# Minibinder design against an ImmA/IrrE family metallo-endopeptidase

The target was an ImmA/IrrE family metallo-endopeptidase from Dermabacteraceae.

Target sequence: MECPLPLRTSGRRRRTHHPMTTTSLPDTWTGPTTNQLIDSATDAGLIVCWISPRHPRQAAYAHAGGIIWLRRDLTDAEARSLLAHELGHCYYGDDGPQPPDIEARAWRWAARLLITDGAYAMAERQVGPSVPGLAEHLHVTSEAVAAYQSILRRVA

Starting binder sequence: SKEMKKKLQKEAKIMNKEYDDFLAMVEDLKNSSSSKKEKKEYDEQMAAVKEQQKKKMEKLEKEIAAQ

The two are predicted to dock like this:
């Protein structure tokens, strides 16, 4: 029995071409890097571990032990976003399996951390409002972008 | 207080269970791996987690003793 693929929208349909030199423009997004998020976790007394791609789950947080673990095969955008999401569970003290509302709350927390208002406005101007395009441009997952957009609707 | 001591002892039990469950998961992943490099990385991660567990348990045991 094969494991279902959660990201079935793979494949590049178009390229956003910005010629880059290795000396001047490595990244165009803002917000904390994966290493900065790991440092934040360590400062909070957590340990971050990396595990086999054979594990079916991408990431988890164990509240009492203060353990975050992530799969090794994550892209940097995935690792950054999922680590921020698990830190959101840490912030709220979430323990055990989470219902959709609690998952959404953790994603909103992650979105506020990963996506600044300025970076979002710039990205939307450059690539439009579609979640996949914004996720690629902002170097986050679709869940983080969708959560950010949900915050905007709440402010209105 | 007696109530605080019981709360801390329950916390310690839950924390140890979470560490043991994580270590068991990593041990299973290690045993199913064919890569010497991956096995070594798991051993290093398990050692780091065991050291963190030791430190957290020592701190919690001091808090329990102070009750």
């Amino acid at each position: 029995m094969e494991c279902p693929l959660p990201l079935r929208t793979s494949g590049r349909r178009r390229r956003t071409h910005h010629p880059m030199t290795t000396t001047s423009l490595p990244d165009t997004w803002t917000g904390p890097t994966t290493n900065q998020l790991i440092d934040s976790a360590t400062d909070a007394g957590l340990i971050v571990c990396w595990i086999s791609p054979r594990h079916p789950r991408q990431a988890a947080y164990a509240h009492a032990g203060g353990i975050i673990w992530l799969r090794r095969d994550l892209t940097d955008a995935e690792a950054r976003s999922l680590l921020a999401h698990e830190l959101g569970h840490c912030y709220y003290g979430d323990d055990g399996p989470q219902p959709p509302d609690i998952e959404a709350r953790a994603w909103r927390w992650a979105a506020r951390l990963l996506i600044t208002d300025g970076a979002y406005a710039m990205a939307e101007r450059q690539v439009g409002p579609s979640v996949p395009g914004l996720a690629e441009h902002l170097h986050v997952t679709s869940e983080a972008v969708a959560a950010y957009q949900s915050i905007l609707r709440r402010v209105a | 207080s007696k109530e605080m001591k019981k709360k801390l002892q329950k916390e310690a039990k839950i924390m140890n269970k979470e560490y043991d469950d994580f270590l068991a998961m990593v041990e299973d992943l290690k045993n199913s791996s064919s890569s010497k490099k991956e096995k070594k990385e798991y051993d290093e991660q398990m050692a780091a987690v065991k050291e963190q567990q030791k430190k957290k348990m020592e701190k919690l045991e001091k808090e329990i003793a102070a009750q």

All structures and binding effects described here were predicted by computation, not measured.

1. E11F improved predicted binding, and the candidate became the incumbent. Glu11, in the binder's first helix, had made no lasting contact with the target, whereas Phe11 lay against target Met1 and Ala64, probably adding buried nonpolar surface. Binder Gln52 also gained a hydrogen bond to the target's Gly65 backbone.

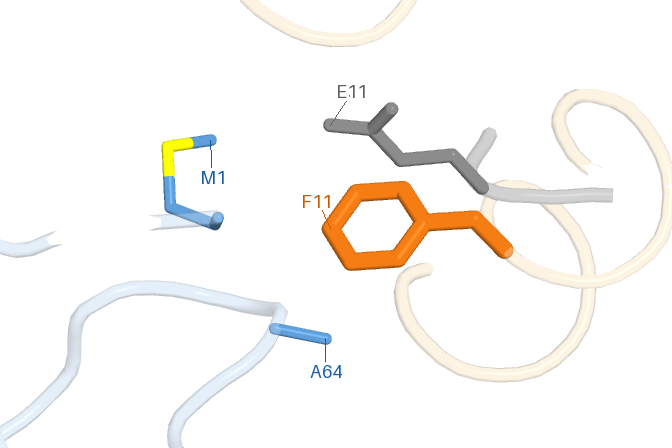
E11F near target Met1 and Ala64, with the old side chain gray, the new one orange and target residues blue. Throughout, dashed lines are the polar contacts of just the one model drawn; some don't hold up in repeat predictions, and the text doesn't count them.

2. Y19F was inferior by the score and was dropped. Tyr19, in the first helix, had hydrogen-bonded to the backbone of target Gly65 and rested on Gly65 and Ile67. Phe19 touched target Ile47 instead, and several other contacts shifted. The hydroxyl had probably anchored the ring at this loop.

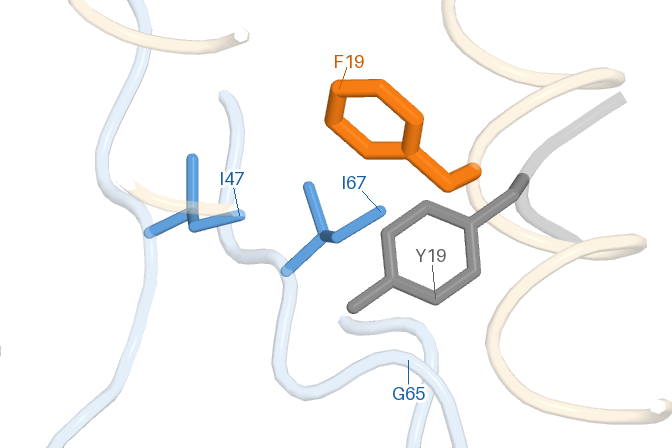
Y19F with target Ile47, Gly65 and Ile67.

3. F11Y left predicted binding essentially unchanged, so Phe11 stayed. Tyrosine kept the packing against target Ala64 and added a hydrogen bond to its backbone, but lost target Met1. Either aromatic ring appeared to serve here.

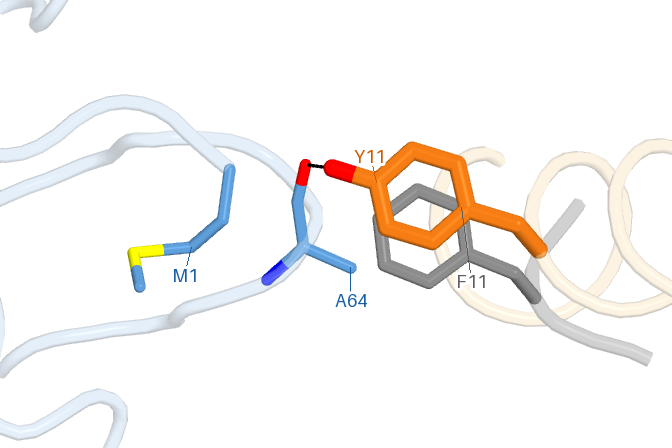
F11Y with target Met1 and Ala64.

4. Q52H was predicted to stabilize the complex greatly and was carried forward. In the binder's second helix, His52 lay on target Ile47 as glutamine had, but hydrogen-bonded to the backbone of Gly45 instead of Gly65. Binder Ile14 and Lys56 gained contacts with target Ala64 and Gly65, respectively, while binder Glu41 lost its salt bridge to target Arg72. A rigid polar ring may have combined packing and hydrogen bonding better than a flexible amide.

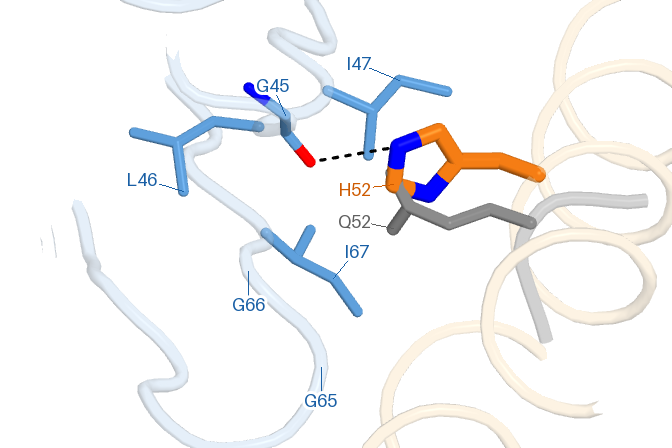
Q52H with target Gly45, Ile47 and Gly65.

5. K56R was about level with the incumbent by the score and was not kept. Like lysine, arginine at this second-helix position rested on target Gly65, and it added hydrogen bonds to the Ala64 and Gly65 backbone. These brought no net gain, perhaps because exposed hydrogen bonds largely replace ones made with water.

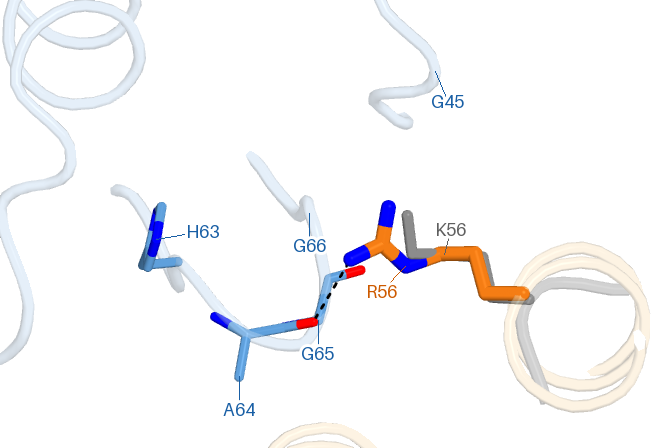
K56R with target Ala64 and Gly65.

6. M25E sharply reduced predicted binding and was rejected. Met25, in the first helix, had nestled against target Ile51, His55 and Trp69; glutamate offered only a hydrogen bond to His55. Binder Leu29 and Tyr42 also lost hydrogen bonds to the target. A carboxylate was probably a poor match for this largely nonpolar patch.

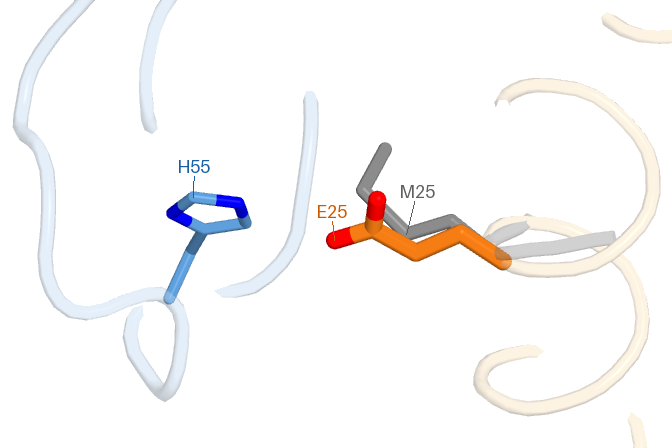
M25E near target His55, with the old binder overlaid on the new pose.

7. M25R was also far inferior by the score, and Met25 remained. Arginine touched target His55 but lost Ile51 and Trp69, and binder Tyr42 again lost its hydrogen bond to the target's Ser52 backbone. The results with both charges suggested that the patch needed a hydrophobic partner.

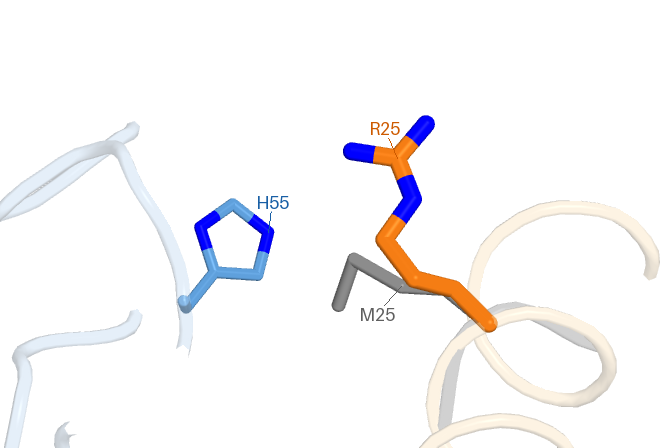
M25R near target His55, with the old binder overlaid on the new pose.

8. K56V was predicted to destabilize the complex severely and was discarded. Lys56 had reached target Gly65, but with valine no reliable binding arrangement emerged, so there were no new contacts to interpret. Valine's short reach, lack of charge and weaker helix preference could each have contributed.

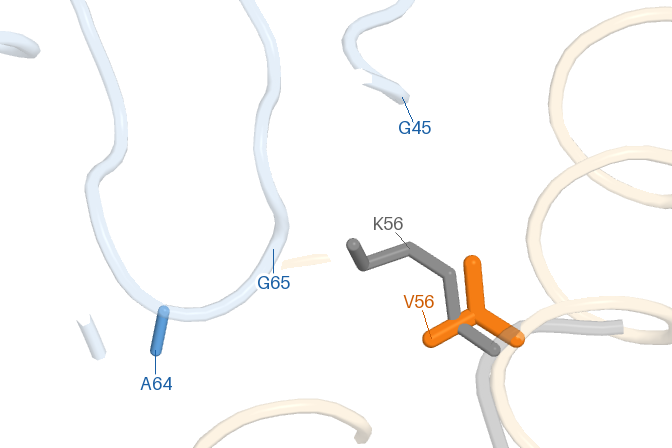
K56V with target Gly45, Ala64 and Gly65.

9. With E38L, predicted binding was much reduced, and the incumbent stood. Glu38, in the second helix, had formed salt bridges with target Arg54 and Arg72. The candidate docked differently, placing Leu38 against target Leu46 and Gly66. The acid may have helped orient the binder toward the arginines.

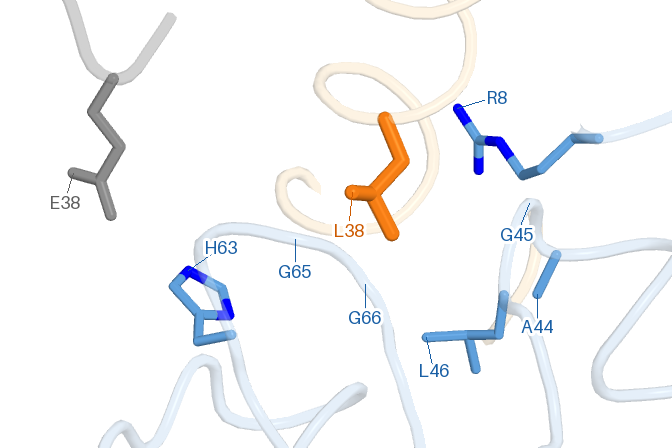
E38L near target Leu46 and Gly66, with the old binder overlaid on the new pose.

10. K56H was far inferior by the score and was set aside. Histidine exchanged lysine's contact with target Gly65 for a hydrogen bond to the Gly45 backbone, and binder Leu29 lost touch with target Ile51. These small changes did not fully explain the drop. Taken with valine and arginine, the result suggested a need for a long, positively charged side chain.

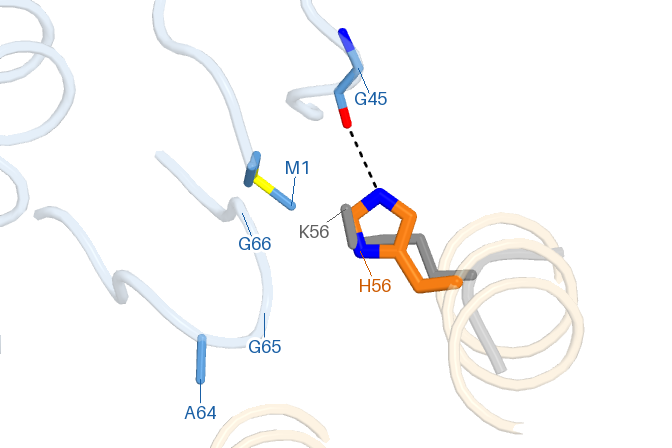
K56H with target Gly45 and Gly65.

11. H52M greatly reduced predicted binding, so His52 was retained. Methionine still lay on target Ile47 but could not replace the hydrogen bond to the Gly45 backbone, and binder Lys56 came away from target Gly65. Nonpolar contact alone was apparently insufficient here.

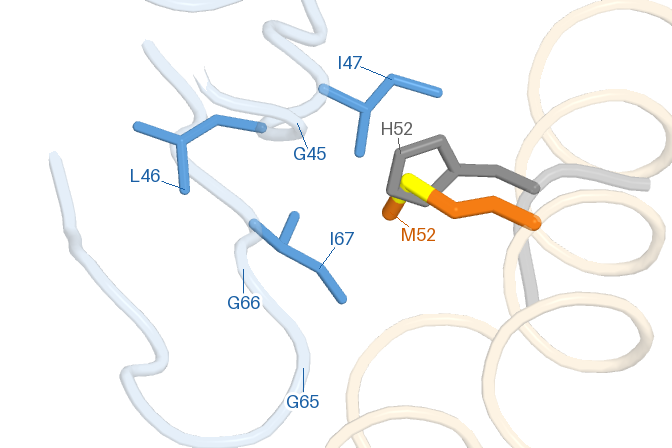
H52M with target Gly45, Ile47 and Gly65.

12. L29H was superior by the score and became the incumbent. Leu29, in the first helix, had touched target Ile51 and Ser52, with its backbone hydrogen-bonded to Arg54. His29 kept that packing, added target His55 and hydrogen-bonded to the Ser52 backbone instead. Binder Phe22 and Gln45 gained contacts with target Ile51 and Trp50, respectively, while binder Met25 lost His55. A polar ring plausibly suited this border between a hydrophobic strand and a polar loop.

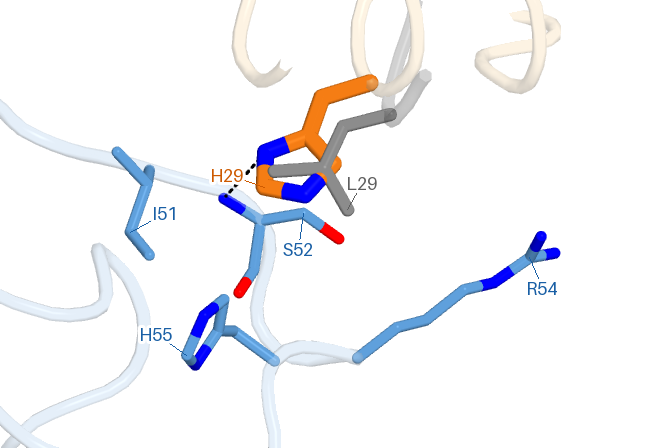
L29H with target Ile51, Ser52, Arg54 and His55.

13. M25R, now alongside His29, was predicted to destabilize the complex strongly and was rejected again. Methionine had covered target Ile51 and Trp69, whereas arginine touched His55 and Trp69, and binder Tyr19 lost its contacts with target Gly65 and Ile67. Every charged replacement at position 25 had given up Ile51, pointing to that contact as important.

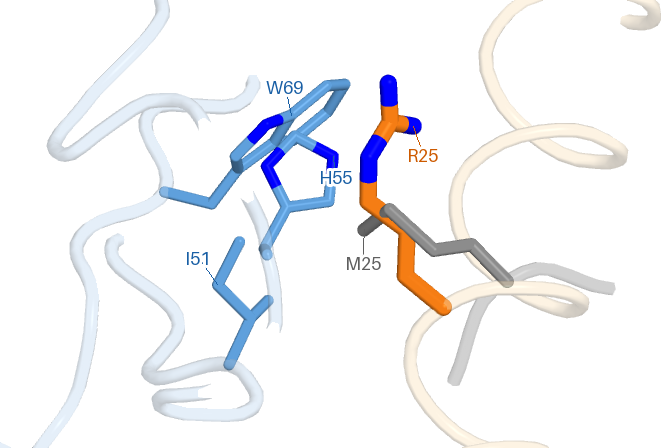
M25R with target Ile51, His55 and Trp69.

14. Predicted binding was effectively unchanged by S32G, which was not adopted. Serine and glycine at this first-helix position both only grazed target Arg54, suggesting that the hydroxyl contributed little in the incumbent.

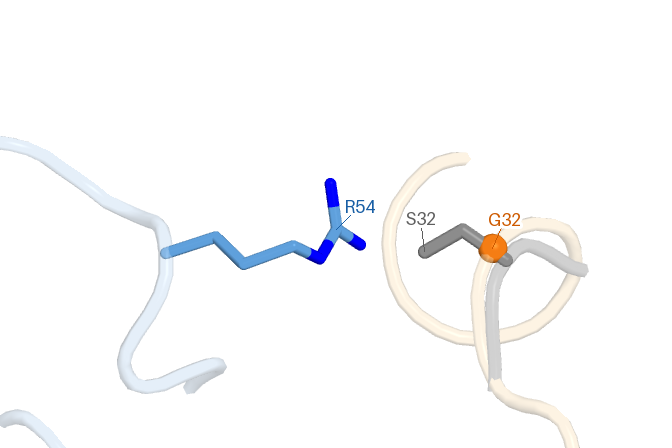
S32G with target Arg54.

15. E38R was far inferior by the score, and Glu38 stayed. In this incumbent the glutamate had rested against target Arg72, though without a salt bridge. The candidate yielded no trustworthy docked structure. Repulsion from the target's arginines was a plausible cause, although the leucine result suggested that losing the acid was costly in itself.

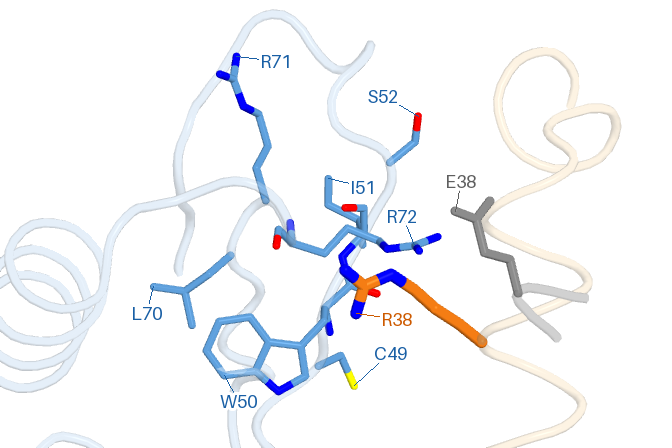
E38R near target Arg72, with the candidate overlaid on the earlier design's pose.

16. E18Y made no appreciable difference to predicted binding and was not retained. Glu18, in the first helix, had touched target Ala62 and Ala64 and hydrogen-bonded to the Ala64 and Gly65 backbone, but sat near the like-charged Asp95. Tyrosine removed that repulsion and extended the packing to Gly65 and Ile67. It also gave up those hydrogen bonds, and binder Met15, Phe22 and Met25 each lost a contact, so gains and losses may have cancelled.

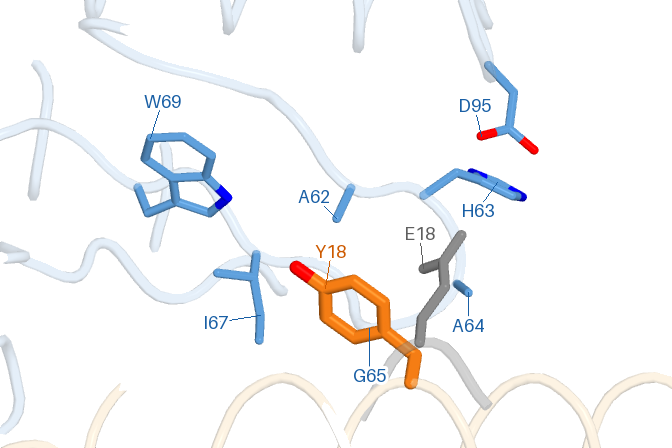
E18Y with target Ala62, Ala64, Gly65, Ile67 and Asp95.

17. Q45R was predicted to destabilize the complex greatly and was discarded. Gln45, in the second helix, had lain against target Cys49 and Trp50 and hydrogen-bonded to the Trp50 backbone. The candidate bound in another arrangement, with Arg45 against target Ile47, Gly65 and Ile67 and hydrogen-bonded to the Gly45, Gly65 and Gly66 backbone. The longer, charged side chain probably could not reproduce the amide's fit against the strand.

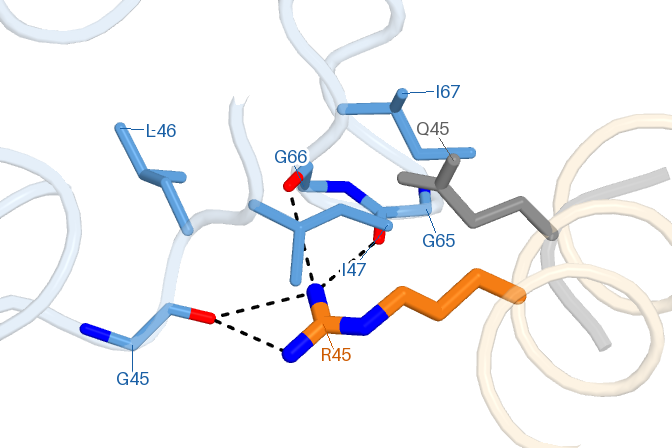
Q45R near target Gly45, Ile47, Gly65, Gly66 and Ile67, with the old binder overlaid on the new pose.

The best design overall carried the mutations E11F/L29H/Q52H. It was far superior to the starting binder by the score, and its interface was predicted with confidence.

Final binder sequence: SKEMKKKLQKFAKIMNKEYDDFLAMVEDHKNSSSSKKEKKEYDEQMAAVKEHQKKKMEKLEKEIAAQ

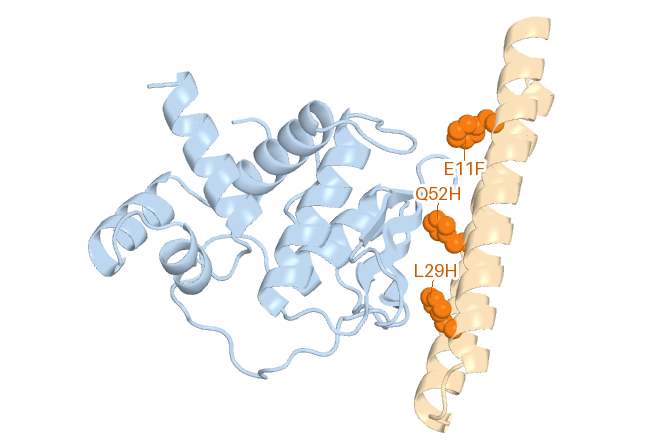
The final complex, with the target pale blue, the binder pale orange and the side chains that differ from the start as orange spheres.

The predictions favored a hydrophobic center surrounded by hydrogen bonds to the target's backbone. At the center, binder Met25 covered target Ile51 and Trp69, beside binder Phe22, which was never varied and also reached Cys49 and Ile67. At the target's Ala64–Gly65 loop, the preferred binder residues were an aromatic at 11, tyrosine at 19 and lysine or arginine at 56. Histidines at binder positions 29 and 52 combined packing with hydrogen bonds to target Ser52 and Gly45, respectively. Binder Gln45 against target Trp50 and binder Glu38 near target Arg72 appeared to hold the orientation, while position 18 tolerated tyrosine and position 32 glycine.

The predictions disfavored a charge at binder position 25, loss of the hydroxyl at 19, leucine or arginine at 38, arginine at 45, methionine at 52, and valine or histidine at 56.